# Substitutions in a minibinder against a DUF985 domain-containing protein

The target is a DUF985 domain-containing protein from the Terrabacteria group.

Target sequence: MTHEHAAPSERPELAATLDLAPHPEGGWFRETWRSGVEFEPPGYGSPRPSATAIYYLLVPGERSRWHRVRSAELWLWHSGGPLELRLGGAGPRPAQEVDVVLLGPDVDRGERPQAIVPARTWQTAEPLGAEPVLVTCIVSPGFDYADFEMPQ

Starting binder sequence: MFGEMDFESLEEYAEFVKYFIEAWEKYYEEAKEKGKKDKARELKEYIEYGKRVYKALKKEIEQ

The two are predicted to dock like this:
């Protein structure tokens, strides 16, 4: 992968409105909450906030590239149509067979407005429709740079 | 934010990190101009983190 392959596109209007910045995994984000309650979760090696939250925006053609976080992550759908979230297990690399979760408002068609990605589980996501998709992502224990990992 | 990635070289990884530092610096200056103090602080944290990663990569490359 080259640095120009991952270069951010021009900032979408909704990203400008919500003051979002490009994320190395893909898409646009802003931290919206960092809990003032800190603790030392077992096995983390240092303190964490109890939770952190971001806005996260993916426009059609973008994706959240395969990554994982040490903590569990809650995805909360807000707008824009369905988002396909794929879970690749907790092995050293994303599994070939994935679990698929559809984030979106159409519960009767199998979409869910929220999903939980378990701790250390590989995940990737992309919009299925033609509209930008806005979600909140919450990580608990809260996010730290040391907890983030990408395969390739 | 910069997790381990499967790059062909440390130079490619360093250029990836540099690209995001520059993007965040652009939005940092914008936030400062518009008086958005909380946003500017957030971006400054990302920039400082990115610069620490970049410095470590450059040192490794130069060894």
């Amino acid at each position: 992968m080259t640095h120009e392959h991952a270069a951010p596109s021009e900032r979408p209007e909704l990203a400008a409105t919500l003051d979002l910045a490009p994320h190395p995994e893909g898409g646009w984000f802003r931290e919206t909450w960092r809990s003032g309650v800190e603790f030392e979760p077992p096995g983390y090696g240092s303190p964490r906030p109890s939770a952190t939250a971001i806005y996260y925006l993916l426009v059609p053609g973008e994706r959240s590239r395969w990554h994982r976080v040490r903590s569990a992550e809650l995805w909360l759908w807000h707008s824009g149509g369905p988002l396909e979230l794929r879970l690749g297990g907790a092995g050293p690399r994303p599994a070939q067979e994935v679990d698929v979760v559809l984030l979106g408002p159409d519960v009767d068609r199998g979409e869910r407005p929220q999903a939980i990605v378990p701790a250390r589980t590989w995940q990737t996501a992309e919009p299925l429709g033609a509209e930008p998709v806005l979600v909140t992502c919450i990580v608990s224990p809260g996010f730290d740079y040391a907890d983030f990992e990408m395969p390739q | 934010m910069f997790g381990e990635m499967d790059f062909e070289s440390l130079e490619e990884y360093a250029e990836f990190v540099k690209y995001f530092i520059e993007a965040w610096e652009k939005y940092y200056e914008e936030a400062k101009e518009k008086g958005k103090k909380d946003k500017a602080r957030e971006l400054k944290e990302y920039i400082e983190y990115g610069k620490r990663v970049y410095k470590a990569l450059k040192k490794e490359i130069e060894q």

All structures and outcomes here are computed predictions, and none has been tested by experiment.

## 1. Y49F

Binder Y49, in helix 2, packs against target Y145. Placed in the starting sequence, which serves as the first working design, Y49F shifts predicted binding very unfavorably. The variant has no reliable bound pose. Only the hydroxyl is removed, so that group may matter, although the original contacts do not show why.

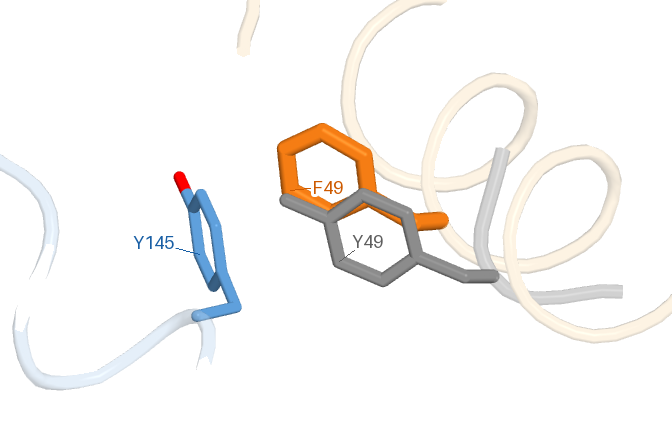
Y49F beside target Y145, with the old side chain in gray, the new one in orange and target residues in blue. Throughout, dashed lines are the polar contacts of just the one model drawn; the description keeps to bonds found in a majority of the models.

## 2. Y27V

Binder Y27, in helix 1, lies against target R11 and P22. In the model, Y27V looks like a large step backward, and the binder finds no convincing placement. A short, branched valine probably cannot cover the arginine and proline as an aromatic ring does.

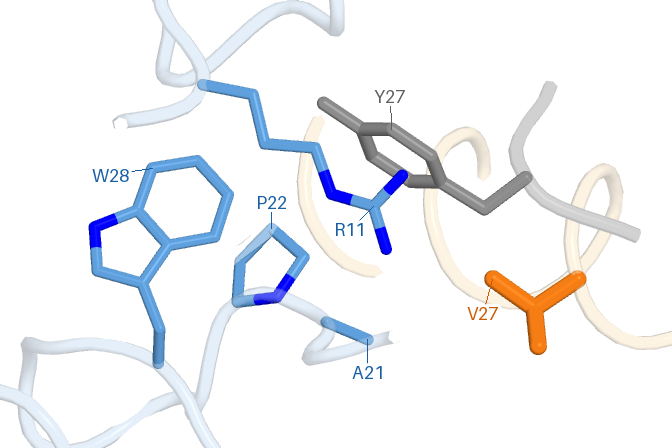
Y27V with target R11, A21, P22 and W28.

## 3. F7L and E15L

Neither binder F7, in the N-terminal loop, nor E15, in helix 1, touches the target consistently. According to the model, F7L with E15L likely diminishes binding sharply. No dependable complex emerges, and the contacts explain neither the loss nor which substitution causes it.

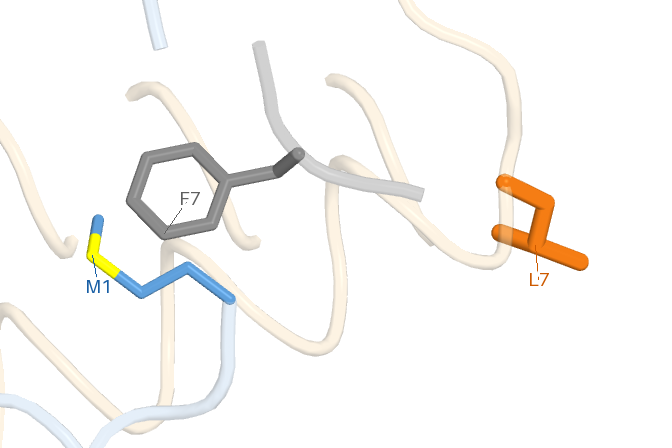
F7L near target M1, with the variant laid onto the earlier pose.

## 4. Y19W and E42M

Binder Y19, in helix 1, packs against target A7 and P8. Binder E42, in helix 2, rests on target R30 and E31 and hydrogen-bonds to the E31 backbone. Taken together, Y19W and E42M appear to disfavor predicted binding strongly, leaving the pose uncertain. Tryptophan adds bulk and methionine gives up the carboxylate, but their effects cannot be separated.

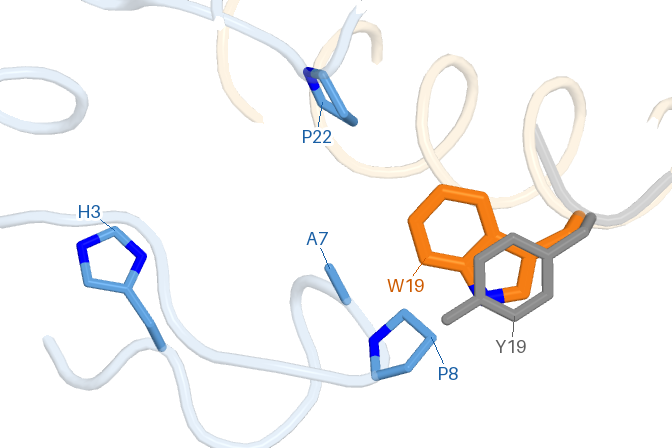
Y19W with target H3, A7, P8 and P22.

## 5. F2W and E30P

Binder F2, in the N-terminal loop, contacts target P24, while binder E30, in helix 1, forms a salt bridge with target R11. Placed in the working design, F2W and E30P shift modelled binding far in the unfavorable direction. No credible pose remains. Proline removes the charge and may distort the helix, though the larger ring at position 2 could also contribute.

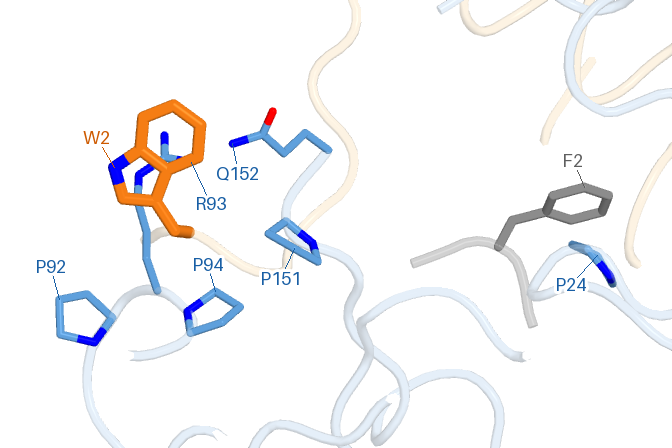
F2W with target residues including P24, R93 and P151, with the variant laid onto the earlier pose.

## 6. E30D

E30D shortens the binder side chain that pairs with target R11 by one methylene. The variant looks like a step backward in predicted binding. D30 keeps the negative charge but makes no lasting contact with the target, which suggests that the salt bridge needs the reach of glutamate.

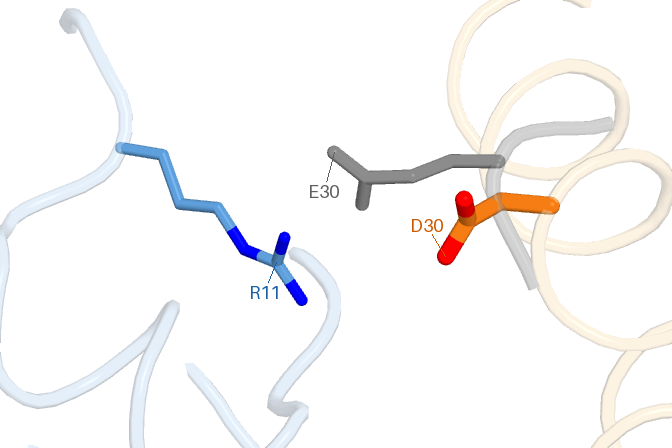
E30D beside target R11.

## 7. W24Y

Binder W24, in helix 1, packs against target P22 and P24 and hydrogen-bonds to the P22 backbone. The model indicates that W24Y likely weakens binding severely, and it cannot place the binder with confidence. Tyrosine has a smaller ring and a differently positioned donor, so it probably cannot supply both the packing and the hydrogen bond.

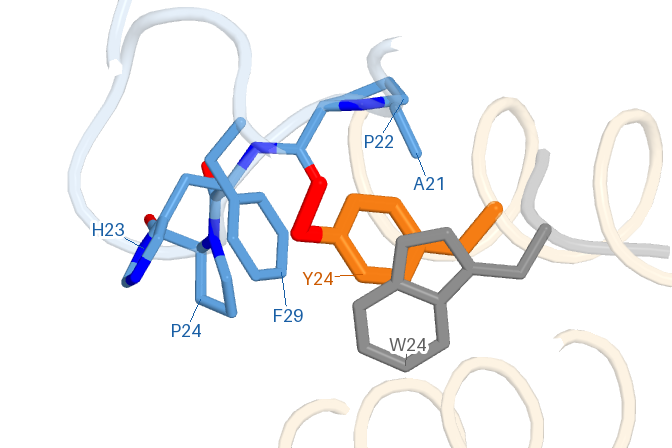
W24Y with target A21, P22, H23, P24 and F29.

## 8. D6P and L43R

Binder D6, in the N-terminal loop, makes a backbone-to-backbone hydrogen bond with target P151 and touches Q152. Binder L43, in helix 2, only grazes target A21. As a pair, D6P and L43R appear to disfavor binding heavily in the model, with no settled pose. Proline lacks an amide hydrogen to donate, and arginine may disturb the binder's own packing; either could be responsible.

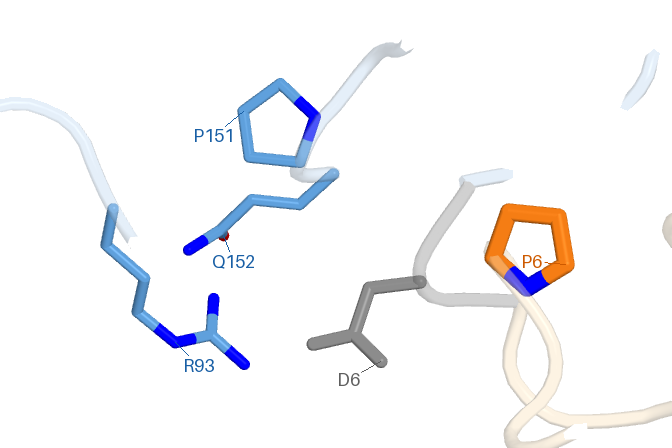
D6P with target R93, P151 and Q152, with the variant laid onto the earlier pose.

## 9. E15N and E42S

Binder E15 has no regular target partner, whereas E42 contacts target R30 and E31. Introduced into the working design, E15N and E42S move predicted binding sharply for the worse. The bound arrangement is unresolved. Serine may be too small to cover R30 and E31, and both new residues favor helices less than glutamate does, but neither is tested alone.

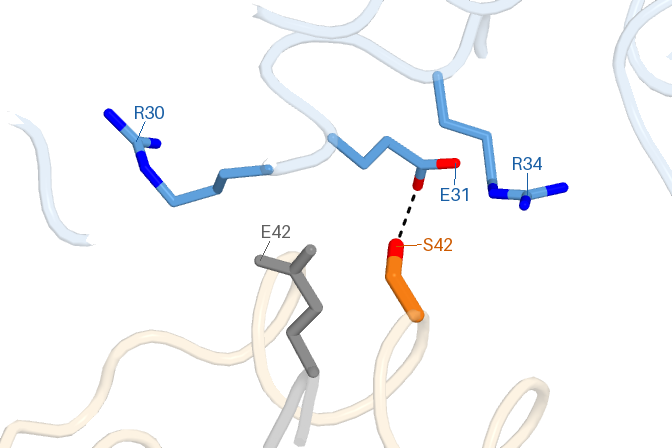
E42S with target R30, E31 and R34.

## 10. D6E and F7I

Binder D6 contacts target P151 and Q152, and its loop neighbor F7 has no persistent target contact. The variant carrying D6E and F7I looks like a major setback in the prediction. It yields no trustworthy pose. Branched isoleucine might alter the shape of the loop, but this variant cannot assign the loss to either substitution.

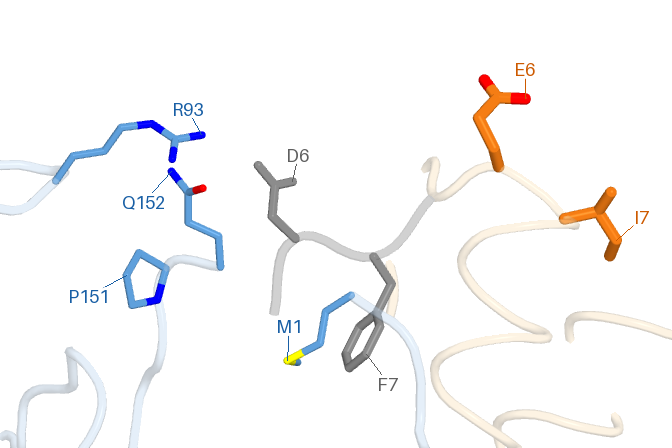
D6E and F7I with target M1, R93, P151 and Q152, with the variant laid onto the earlier pose.

## 11. G3P and F7K

Binder G3, in the N-terminal loop, brushes target F148 and M150, while F7 makes no steady contact. By the model's account, G3P with F7K likely reduces binding greatly, and the binder's position is poorly defined. Proline may restrict a flexible loop. However, every variant so far that replaces F7 fares badly, so that ring may have an indirect structural role.

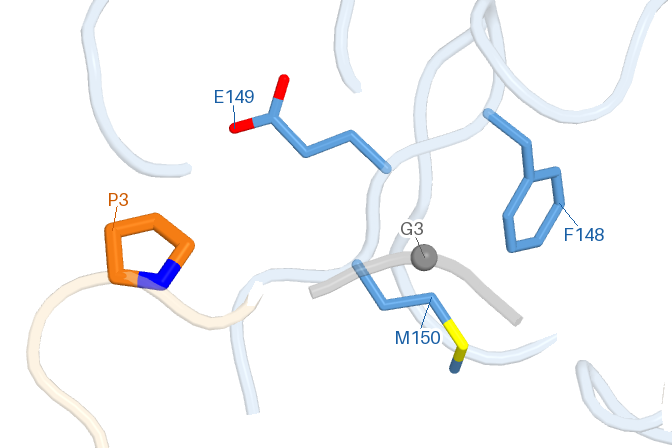
G3P with target F148, E149 and M150, with the variant laid onto the earlier pose.

## 12. Y19E and K39Y

Binder Y19 lies on target A7 and P8. Binder K39, in helix 2, packs against target D19 and R30 and hydrogen-bonds to the D19 backbone. Taken together, Y19E and K39Y appear to favor predicted binding, and both enter the working design.

E19 retains only the A7 contact. Y39 packs against target D19, L20 and R30 and hydrogen-bonds to the L20 backbone. Binder A23 now meets target P8, Y46 meets A21, and E42 gains a salt bridge to R30 while losing its hydrogen bond to E31. Binder M1 also leaves target F29, and D6 leaves Q152. Tyrosine plausibly suits this site by combining a broad ring with a hydroxyl, though the credit belongs to the pair.

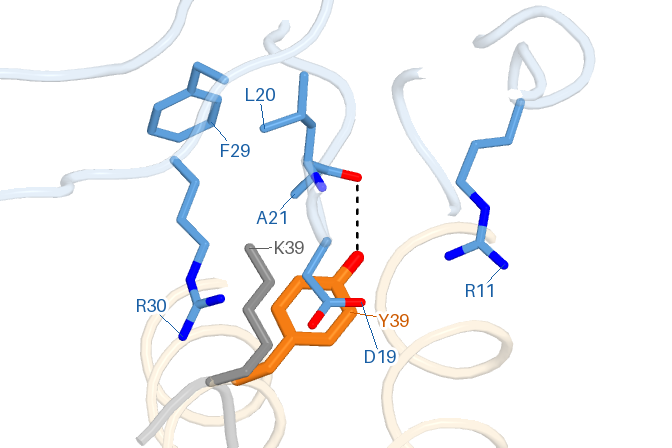
K39Y with target residues including R11, D19, L20 and R30.

## 13. E12Y

Binder E12, in helix 1, has no stable contact with the target. Placed in the working design, E12Y shifts computed binding very unfavorably. Y12 hydrogen-bonds to the backbone of target E4, but binder M1 and F2 lose target P24, and binder F7 loses target H5. The new bond seems to come at the expense of the loop's packing.

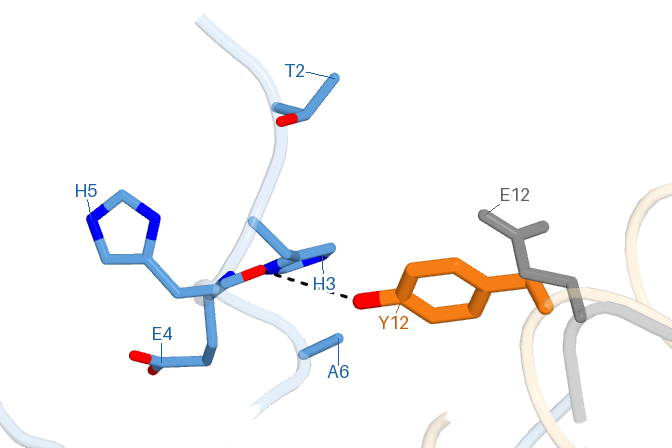
E12Y with target T2, H3, E4, H5 and A6.

## 14. E42F

In the working design, binder E42 packs against target R30 and forms a salt bridge with it. In the model, E42F looks like an improvement, and it is carried forward.

F42 spans target F29, R30 and E31. Binder M1 gains target F29 and F143, and the backbone of binder E45 hydrogen-bonds to target Y145. Binder E19, Y27 and Y46 lose target A7, W28 and A21, respectively. A flat ring covering this strand apparently outweighs the salt bridge. Methionine and serine offered no such ring, although both were tried with other substitutions in an earlier background.

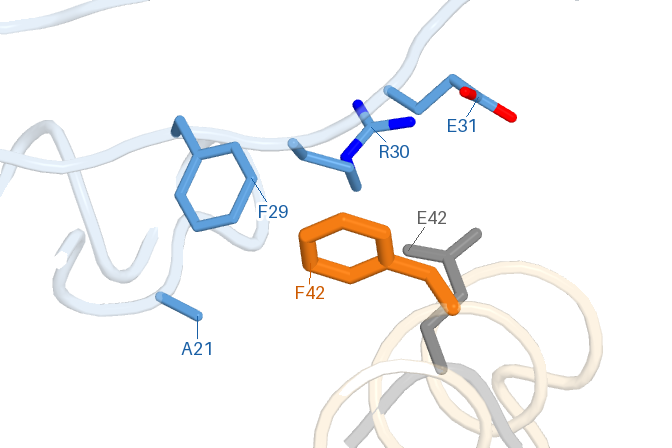
E42F with target A21, F29, R30 and E31.

## 15. E4K

Binder E4, in the N-terminal loop, lightly touches target M150, P151 and Q152. From the model, E4K likely has no appreciable effect on binding, and the working design is unchanged. K4 only skims Q152, while binder Y27 regains target W28. In this pose the side chain seems too loosely engaged for the charge reversal to matter.

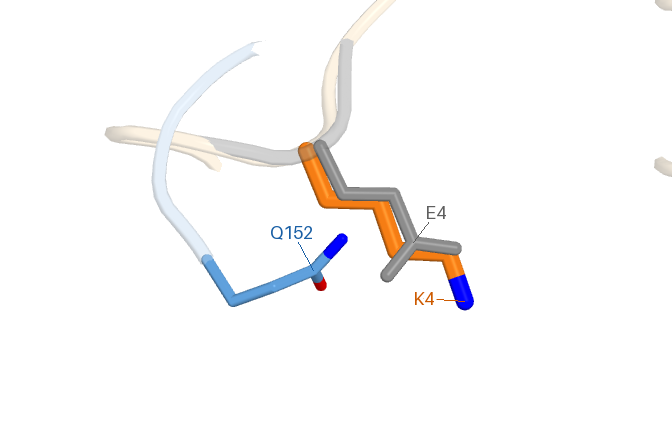
E4K beside target Q152.

## 16. E4K and Y13K

This variant pairs E4K, at the loop position that brushes target M150 to Q152, with Y13K, at a helix 1 position lacking steady target contact. Together they appear to favor modelled binding, and both join the working design.

K4 now hydrogen-bonds to the backbone of target A146, packs against E149 and makes a backbone-to-backbone hydrogen bond with M150. Binder M1 gains a similar backbone bond with target Y145 but loses F29. Binder M5 reaches target P24, and D6 regains Q152. Because E4K alone is neutral, the gain seems to require Y13K. K13 still has no consistent target contact, so it may act indirectly by letting the loop settle differently.

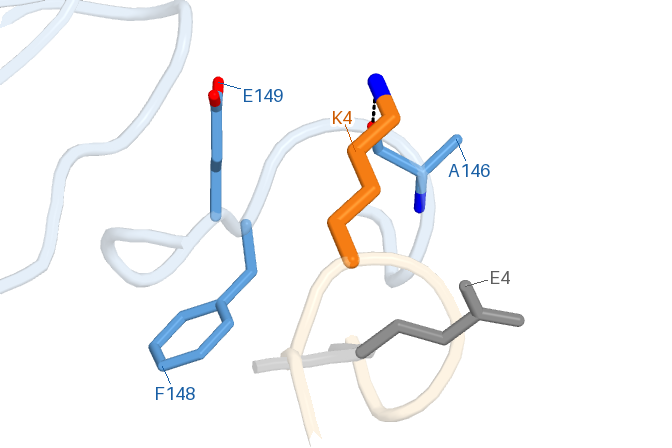
E4K with target A146, F148 and E149, with the old binder laid onto the new pose.

## 17. K4W and F20T

Binder K4 engages target A146, E149 and M150, and binder F20, in helix 1, packs against target P8, P22, H23 and P24. Placed in the working design, K4W and F20T shift predicted binding strongly downward.

W4 merely grazes M150, and T20 hardly reaches P24. Binder M1 loses its backbone bond to target Y145, M5 loses P24 and D6 loses Q152, while M1 and Y27 pick up target F29 and W28. Lost loop hydrogen bonds and lost aromatic packing could each account for the result.

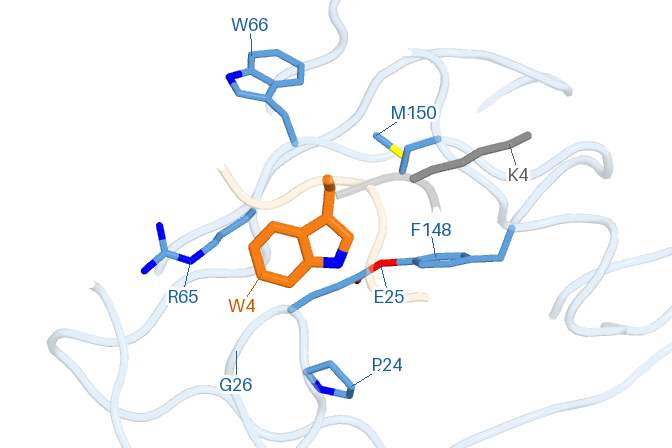
K4W with target residues including P24, F148 and M150, with the old binder laid onto the new pose.

## 18. M1Q and E33K

Binder M1 nestles among target H23, P24, F143, Y145 and F148 and shares a backbone hydrogen bond with Y145. Binder E33, in helix 1, has no regular partner. The variant with M1Q and E33K looks like a large step backward in the model.

Q1 keeps only its packing against Y145 and F148, and K33 remains unengaged. Binder F42 gains target A21, but K4 loses its hydrogen bonds and E45 its salt bridge to target R34. Polar glutamine probably suits this largely aromatic site poorly, although a contribution from E33K is not excluded.

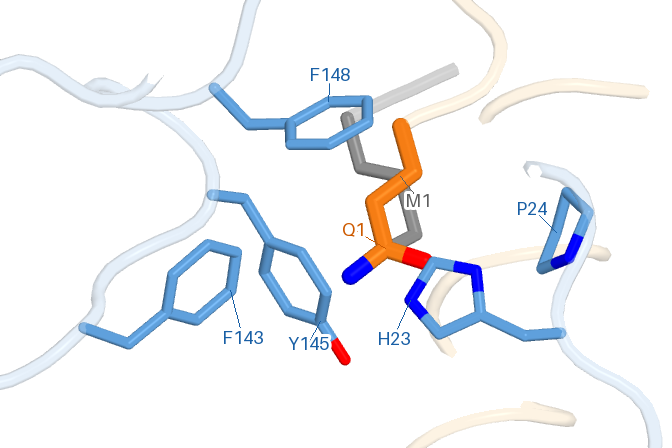
M1Q with target H23, P24, F143, Y145 and F148.

## 19. D6E

Binder D6 now hydrogen-bonds through its backbone to target H5 and packs against Q152. The model suggests that D6E likely leaves binding about the same, and it is not retained. E6 keeps those contacts and adds a hydrogen bond to the Q152 backbone, without evident benefit. This tolerance points toward F7I as the problem in variant 10, though the background has since changed.

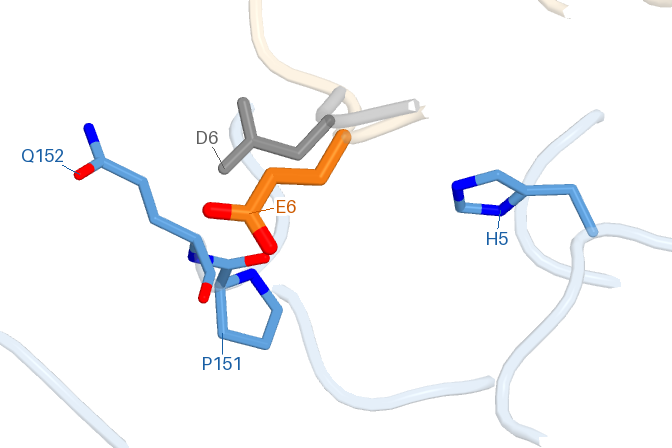
D6E with target H5, P151 and Q152.

## The final design

The best design overall is variant 16, which carries E4K, Y13K, Y19E, K39Y and E42F. Its predicted binding is far better than that of the start, and its interface is modelled with confidence.

Final binder sequence: MFGKMDFESLEEKAEFVKEFIEAWEKYYEEAKEKGKKDYARFLKEYIEYGKRVYKALKKEIEQ

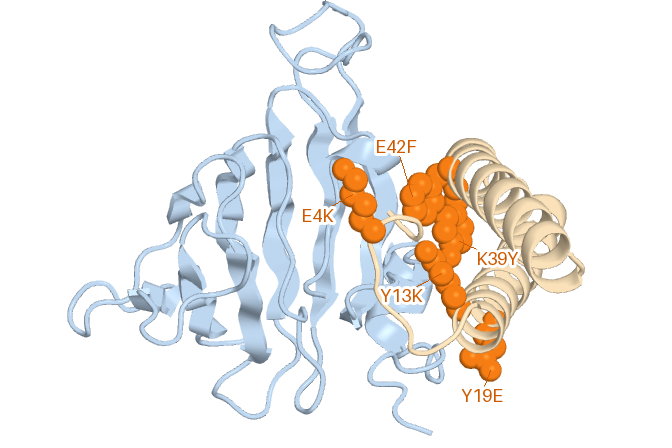
The whole final complex, with the target in pale blue, the binder in pale orange and side chains that differ from the start as orange spheres.

## What the predictions favor

On helix 1, the predictions favor large aromatic side chains over the target's proline-rich surface around P22 and P24. Binder F20, W24 and Y27 provide this cover, with W24 also bonding to the target backbone. Position 30 does better with glutamate than aspartate, apparently for its reach to target R11.

On helix 2, rings are again favored: phenylalanine at 42 across target F29 to E31, tyrosine at 49 against target Y145, and tyrosine at 39, gained together with E19, against target D19, L20 and R30.

In the N-terminal loop, the model favors hydrophobic methionine at position 1 among the target's aromatic residues, and lysine at 4 when accompanied by lysine at 13. Position 6 accepts either acidic residue in the final background.

The predictions argue against shrinking the interface aromatics or placing tyrosine at 12. Introducing proline at 3, 6 or 30 and replacing F7 also look risky, although these changes were tried only in pairs. An added hydrogen bond is not enough to improve predicted binding, especially when existing packing is lost.